The target was an anti-sigma factor antagonist from Micromonosporaceae, possibly a single domain of the protein.

Target sequence: MTDGRWEMSPDLESTAAELSLTVVRDGAEVRVAADGEVDMSTADSLRDCLDELLDQKPEKVVVDLAGVTFLDSSGIATLVRAYNRAINQGAGLNVVNCQANVRRVLELTGLLAVMTEGT

Starting nanobody, numbered sequentially along the chain: QVQLVESVGGLVQPGDSLRLSCAASGPGVNSYIMAWFRQVPGKEREFVSHIRGKNLIFYADSVEGRFTISRDSAKRTVYLQMNTLAPEDTAAYYCAATRRRSSGWYSPNGYDSWGQGTLVTVSS

Predicted starting complex, target first:
């Protein structure tokens, strides 16, 4: 077999679920884009990130779920916890750009309207 | 303390790309938070990007979507891929490192180790 190409090899990929988080701060608003899967193996990473951002007392946190291909009950619990924390400290938290499967999960749990209000 | 050495920068045209690297050495370097800052003469150092581990990344709003930070732990190197460069990106670019801290990371005062800097010039 032959592929004949000169390409940089990709970074080593884990065989377990992965989640990458990218944060952009724009004044009092912080945006975090999640890419990958949010499940029991990755939800703590998202929680820790959101906790750190909320420690900085932003006025608003926007969680961009465009790259999230899978969201289970661990991910839902993480988002709910961050939302409640944001509200308790006088901030807002919204989710945006949900893929169809994730959007349906948020609709069925009653969270979509709450977390997309004011978007 | 870790030691940081940036790659050579360059002179490029608007719209061009350039990749900077920062070689890090010292005990425990792979556990450090790594960042890029830049400085135009007469101004304060400005936050550009910050990476923890491999999967937690921060960008300044001004570079988001154009610049990409990444890390190769085996090579102890952090990269800054700069695409769609504009004259406003002209600056001395500095690699910085710190142990894990929750505050001050957007500020130069939040970092313990610095490279000597490398000049990137985007012609106008």
């Amino acid at each position: 077999m032959t592929d004949g190409r000169w390409e940089m090899s990709p970074d080593l990929e884990s065989t377990a679920a992965e989640l990458s988080l990218t944060v952009v701060r724009d004044g009092a608003e912080v945006r975090v884009a999640a890419d990958g899967e949010v499940d029991m193996s990755t939800a703590d990473s998202l929680r820790d990130c959101l906790d750190e951002l909320l420690d900085q007392k932003p006025e608003k946190v926007v969680v961009d779920l465009a790259g999230v291909t899978f969201l289970d009950s661990s991910g839902i619990a993480t988002l709910v916890r961050a939302y409640n924390r944001a509200i308790n400290q006088g901030a807002g938290l919204n989710v945006v750009n949900c893929q169809a499967n994730v959007r349906r999960v948020l609709e069925l749990t009653g969270l979509l309207a709450v977390m997309t209000e004011g978007t | 303390q870790v030691q940081l050495v940036e790659s050579v920068g360059g002179l490029v045209q608007p719209g061009d790309s350039l990749r900077l690297s920062c070689a890090a050495s010292g005990p425990g370097v792979n556990s450090y938070i790594m960042a890029w800052f830049r400085q135009v003469p007469g101004k304060e150092r400005e936050f550009v990007s910050h990476i923890r581990g491999k999967n937690l990344i921060f960008y300044a709003d001004s570079v988001e979507g154009r610049f990409t930070i990444s890390r190769d732990s085996a090579k102890r190197t952090v990269y800054l891929q700069m695409n769609t460069l504009a004259p406003e990106d002209t600056a001395a670019y500095y690699c910085a490192a710190t142990r894990r801290r929750s505050s001050g990371w957007y500020s130069p005062n939040g970092y313990d180790s610095w490279g000597q800097g490398t000049l990137v010039t985007v012609s106008s």

All structures and binding effects described here were predicted by computation, and none is an experimental result.

The first mutant had asparagine in place of the binder's Tyr106, a CDR3 residue that grazed target Arg25. The substitution was predicted to be deleterious. Asparagine kept the same marginal contact, so the interactions gave no clear reason for the decline.

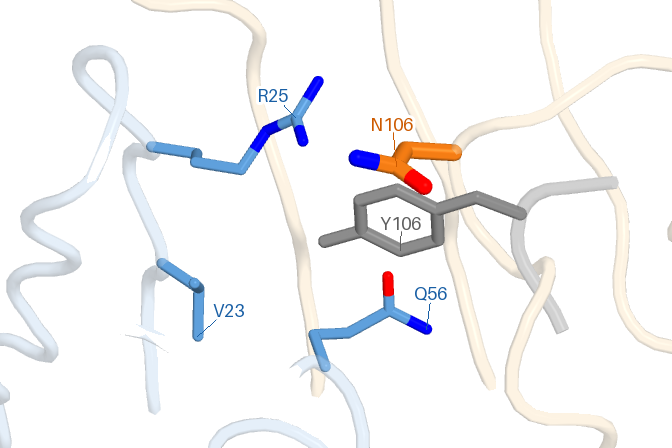
Asparagine in place of Tyr106 near target Val23, Arg25 and Gln56, with the old side chain in gray, the new in orange and the target's residues in blue. Throughout, dashed lines are the polar contacts of just the one model drawn; the text follows the consensus of the predictions, so the two can differ.

Phenylalanine in place of the same Tyr106 kept the ring beside target Arg25 but removed the hydroxyl. This was computed to be highly unfavorable, and the complex could not be modelled reliably. The two results suggested that both ring and hydroxyl mattered.

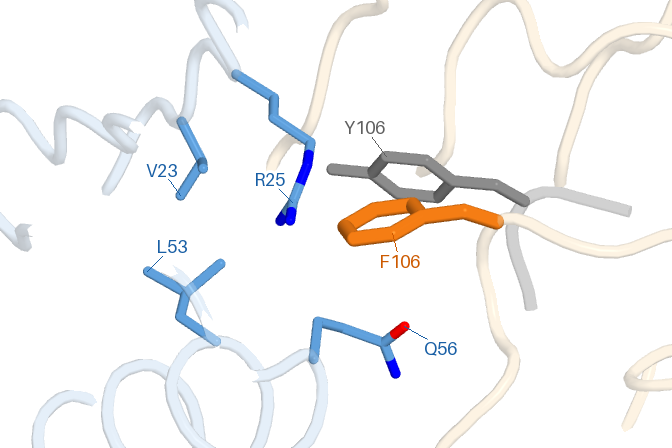
Phenylalanine in place of Tyr106, near target Val23, Arg25, Leu53 and Gln56.

In CDR2, phenylalanine in place of Asn55 was combined with glycine in place of Phe58. Asn55 had hydrogen-bonded to target Ser20 and paired its backbone with Leu21, while Phe58 lay against target Val23. The mutant was far inferior by the score and had no dependable binding mode. Losing either the polar contact or the aromatic packing could have been responsible.

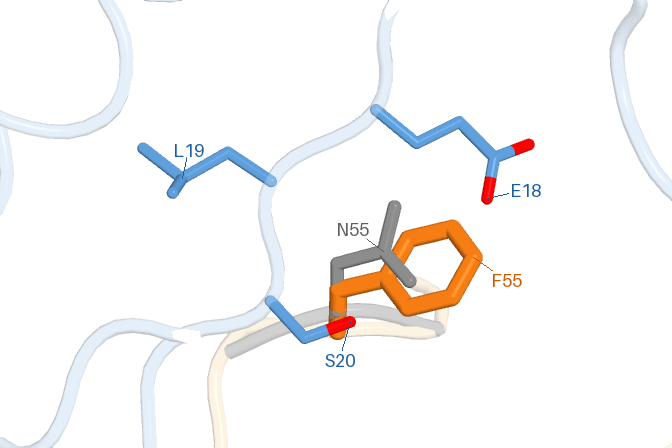
Phenylalanine in place of Asn55, overlaid on the earlier pose beside target Glu18, Leu19 and Ser20.

Another mutant carried leucine in place of Ile57 and arginine in place of Tyr59. Both original residues touched Thr22 on a target strand; the backbone of Ile57 bonded to target Leu21 and Val23, and that of Tyr59 to Val23. Together the substitutions were predicted to diminish binding sharply. The pose became uncertain, perhaps because the strand pairing was disturbed.

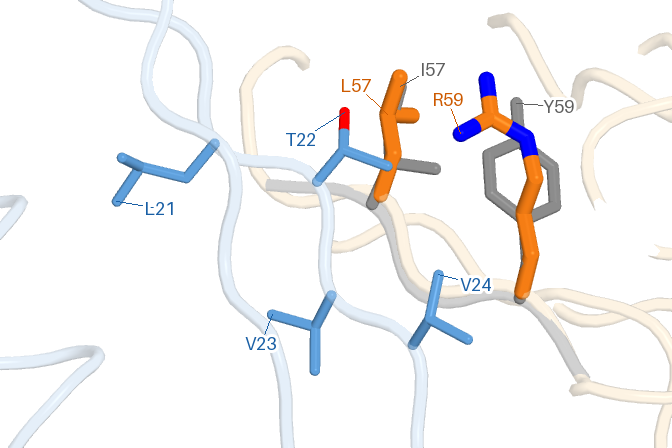
Leucine in place of Ile57 and arginine in place of Tyr59, overlaid on the earlier pose along target Leu21 to Val24.

Aspartate in place of Ser107 altered a CDR3 position that had no stable contact with the target. It was predicted to boost binding greatly, and this mutant became the parent sequence. Asp107 made no lasting contact either, but the binder's Trp105 now packed against target Arg25, Glu52 and Leu53. The aspartate probably acted indirectly, by favoring a loop conformation that seated the tryptophan.

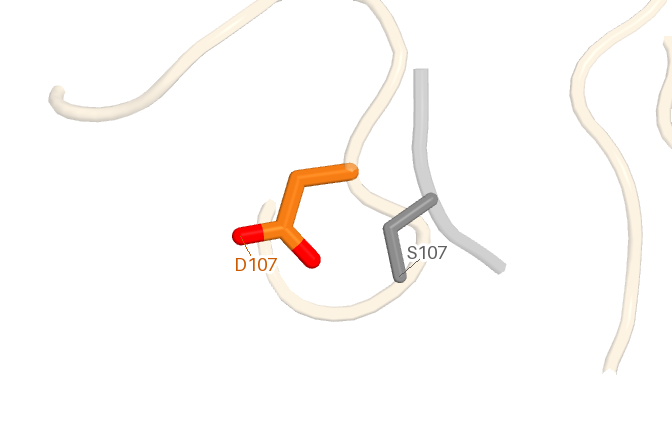
Aspartate in place of Ser107, with no target residue near enough to draw.

Phenylalanine in place of Ile57 was then paired with serine in place of Tyr106. In this parent, Ile57 supplied backbone bonds to target Leu21 and Val23, and Tyr106 both packed and hydrogen-bonded with target Arg25 and Gln56. The pair was expected to hurt considerably. Phe57 retained the backbone bonds and reached target Thr22, but Ser106 lost hold of the target and Trp105 left target Glu52, which pointed to CDR3 as the likelier cause.

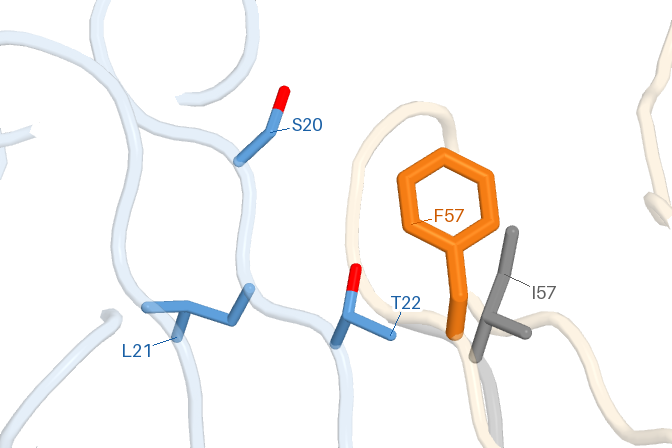
Phenylalanine in place of Ile57 in the Ser106 mutant, beside target Ser20, Leu21 and Thr22.

Phenylalanine in place of the backbone-paired Ile57 was also tested with serine in place of Asp107, which lay clear of the target. This combination was computed to be strongly unfavorable. The pairing survived, but Trp105 lost target Arg25 and Leu53, and Tyr106 lost its hydrogen bond to target Gln56, consistent with Asp107 having supported the loop.

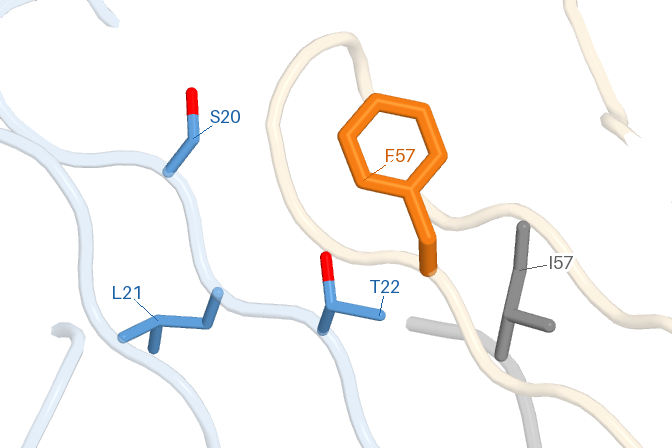
Phenylalanine in place of Ile57 in the Ser107 mutant, beside target Ser20, Leu21 and Thr22.

The next mutant had tyrosine in place of CDR3's Arg101, which made no persistent target contact. By the score it was much inferior to the parent sequence. The tyrosine gained packing against Glu52 on a target helix, so the contacts did not account for the loss, although removing a positive charge near that glutamate may have contributed.

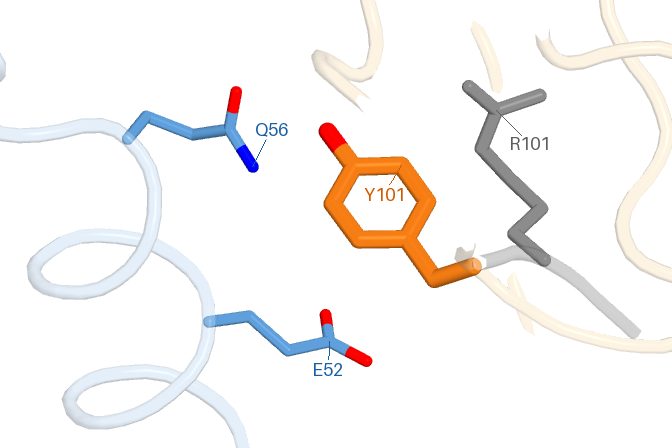
Tyrosine in place of Arg101, near target Glu52 and Gln56.

Phenylalanine in place of Ile57, whose backbone bonded to target Leu21 and Val23, was next examined alone. It was predicted to be beneficial and was adopted into the parent sequence. The backbone bonds remained, and the larger side chain rested on target Thr22, plausibly adding buried surface. The two earlier Phe57 mutants had therefore probably suffered from their CDR3 substitutions.

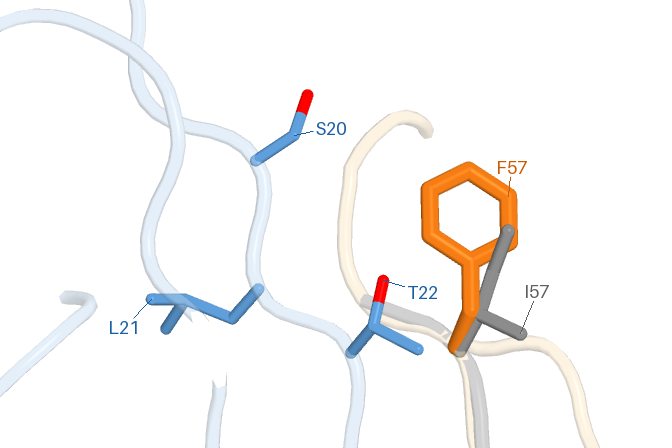
Phenylalanine alone in place of Ile57, beside target Ser20, Leu21 and Thr22.

Proline in place of Ile33, a CDR1 residue without regular target contact, was combined with tyrosine in place of Arg101, which by now formed a salt bridge with target Glu52. The net effect was predicted to be neutral, and the parent sequence was retained. Pro33 stayed off the target, while Tyr101 packed against Glu52 and hydrogen-bonded to it. That bond may have offset the lost salt bridge, though the proline's share could not be separated.

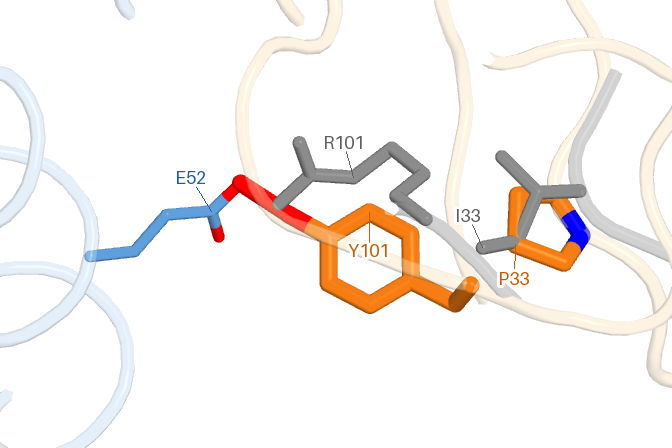
Proline in place of Ile33 and tyrosine in place of Arg101, with target Glu52.

Leucine in place of Asn55 changed a residue that lay against target Leu19 and Ser20 and paired its backbone with Leu21. The substitution was expected to hurt binding badly. All of these contacts persisted, leaving the result unexplained by the interface; asparagine may have better suited the CDR2 turn or its polar surroundings.

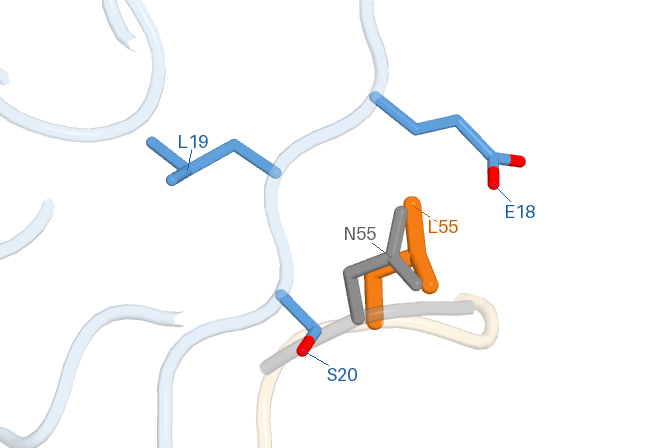
Leucine in place of Asn55 near target Glu18, Leu19 and Ser20, with the old binder overlaid on the new pose.

A further mutant placed histidine in place of CDR2's Arg52, which formed a salt bridge with target Glu52. It was predicted to be severely deleterious. Histidine, shorter and mostly uncharged, made no sustained contact. The binder also lost contacts of Asn55 with target Leu19, Trp105 with Glu52 and Tyr106 with Gln56, suggesting that the salt bridge helped position both loops.

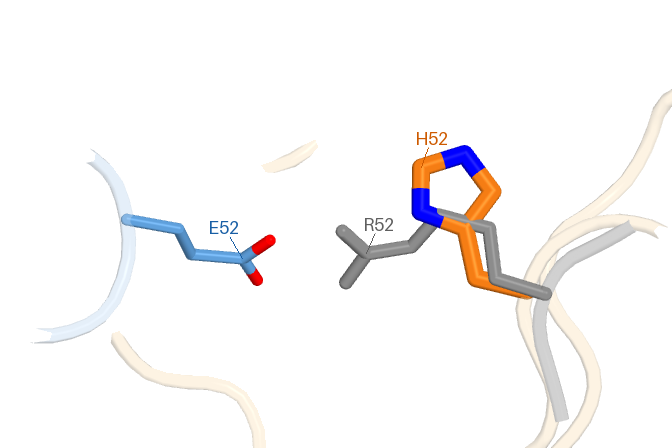
Histidine in place of Arg52, near target Glu52.

With isoleucine in place of Tyr59, a branched aliphatic residue took the position that packed on target Thr22 and shared a backbone bond with Val23. Binding was predicted to diminish markedly, and no trustworthy pose emerged. Although isoleucine suits strands, it apparently could not stand in for the tyrosine side chain.

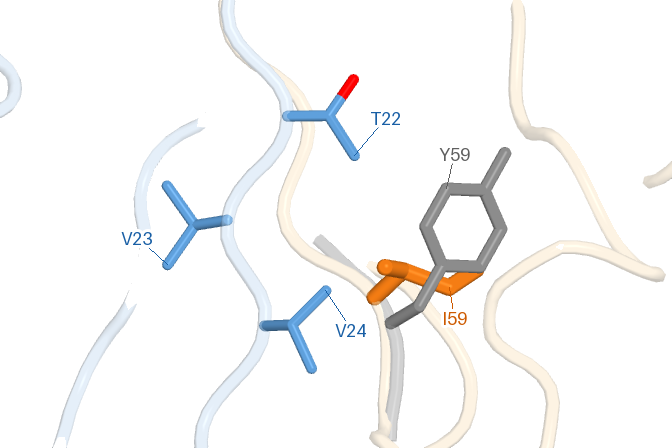
Isoleucine in place of Tyr59, beside target Thr22, Val23 and Val24.

Threonine in place of that same Tyr59 was accompanied by asparagine in place of Gly104, a CDR3 residue that only brushed target Gln56. The mutant was computed to be very unfavorable, and its placement on the target was uncertain. This fitted a need for tyrosine at position 59, but losing the flexible glycine could also have strained CDR3.

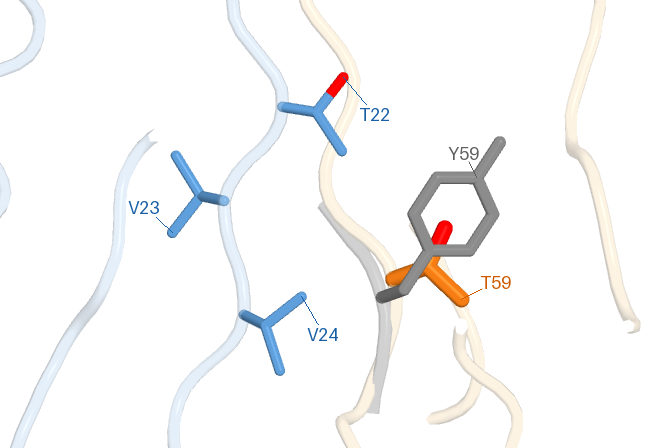
Threonine in place of Tyr59, overlaid on the earlier pose beside target Thr22, Val23 and Val24.

Tyrosine in place of Trp105 altered the CDR3 residue that bridged Val23 and Arg25 on the target strand and Glu52, Leu53 and Gln56 on the helix. The mutant proved far inferior by the score. Tyr105 only skimmed those residues, and Tyr106 lost its hydrogen bond to target Gln56. A single ring was probably too small to fill the space occupied by the indole.

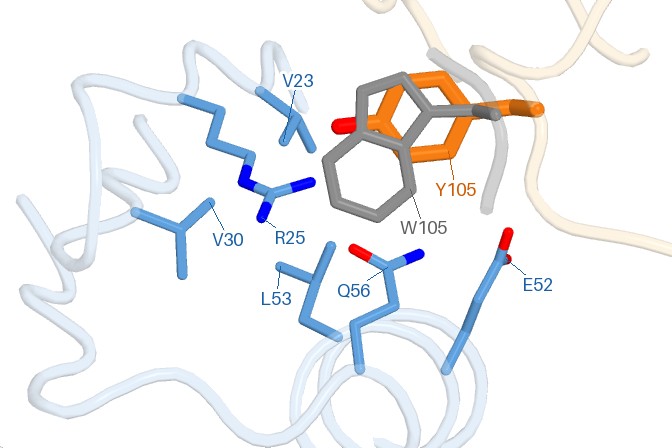
Tyrosine in place of Trp105, among target Val23, Arg25, Val30, Glu52, Leu53 and Gln56.

Proline in place of Ile33 was then joined by asparagine in place of CDR2's Gly53; neither original residue held a contact with the target. The pair was expected to help, and both entered the parent sequence. The new residues also stayed off the target, while Asn55 ceased to pack on target Ser20 and Phe57 on Thr22. The gain may have come from loop conformation, but it could not be assigned to either substitution.

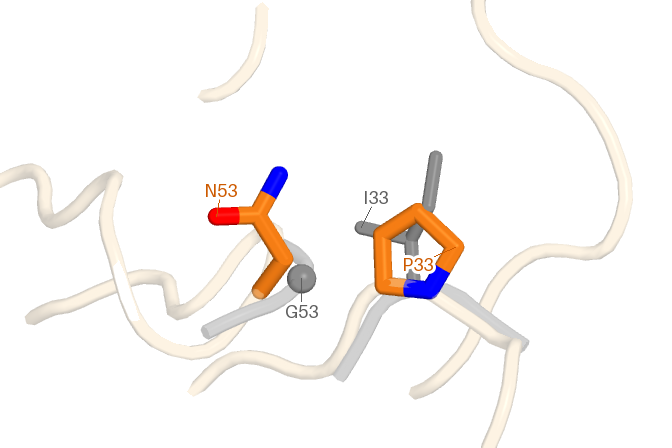
Proline in place of Ile33 and asparagine in place of Gly53, with no target residue within drawing range.

Isoleucine in place of Phe57 restored the starting residue at a position now engaged only through backbone bonds to target Leu21 and Val23. The reversion was predicted to be neutral, so Phe57 stayed. The backbone bonds held, the binder's Lys54 gained a salt bridge with target Glu18, and Asn55 regained packing and a hydrogen bond with target Ser20. The ring's advantage seemed to depend on the surrounding sequence.

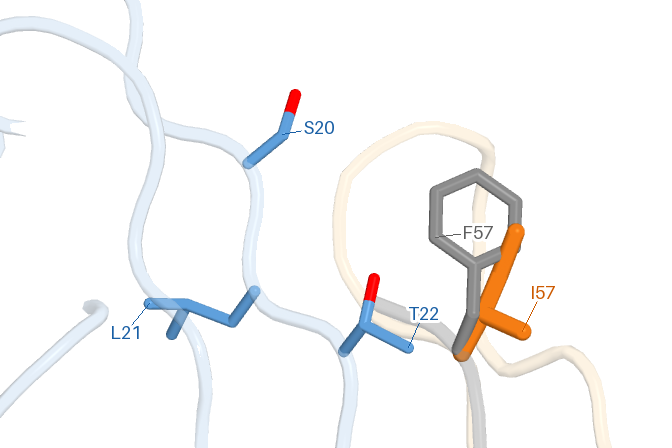
Isoleucine in place of Phe57, beside target Ser20, Leu21 and Thr22.

The best design overall thus carried Pro33, Asn53, Phe57 and Asp107. It was far superior to the starting nanobody by the score, and its interface was modelled with confidence.

Final sequence: QVQLVESVGGLVQPGDSLRLSCAASGPGVNSYPMAWFRQVPGKEREFVSHIRNKNLFFYADSVEGRFTISRDSAKRTVYLQMNTLAPEDTAAYYCAATRRRSSGWYDPNGYDSWGQGTLVTVSS

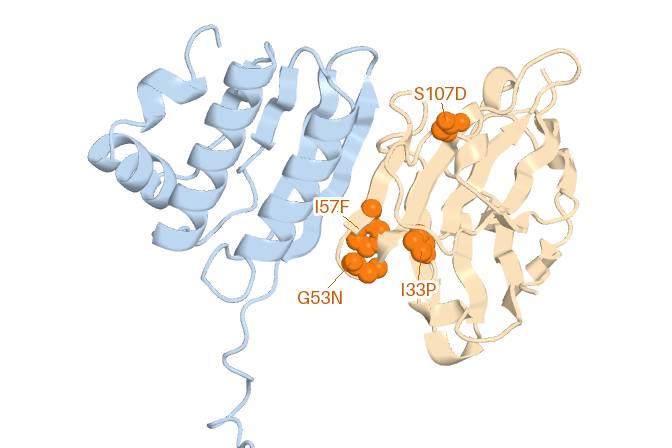
The final complex, with the target in pale blue, the binder in pale orange and the side chains that differ from the start as orange spheres.

The predictions favored a binder that paired its CDR2 backbone with the target strand at Leu21 and Val23, through positions 55, 57 and 59. Asparagine was preferred at 55 and tyrosine at 59, whereas 57 accepted phenylalanine or isoleucine. Hydrophobic Leu56 and Phe58 covered target Leu21 and Val23, and framework Asp61 and Glu64 touched target Val24, although none of these four was tested alone.

Toward the target helix, the predictions favored a long, positive arginine at binder position 52 to meet target Glu52, a bulky tryptophan at 105 between strand and helix, and tyrosine at 106 to pack on target Arg25 and hydrogen-bond to Gln56. Aspartate at 107 gave the largest kind of predicted gain without itself touching the target. The substitutions to avoid were those that shrank Trp105 or Tyr106, removed the charge of Arg52 or Asp107, made position 55 hydrophobic, or displaced Tyr59. Tyrosine at 101 offered no predicted advantage over arginine, despite its added packing.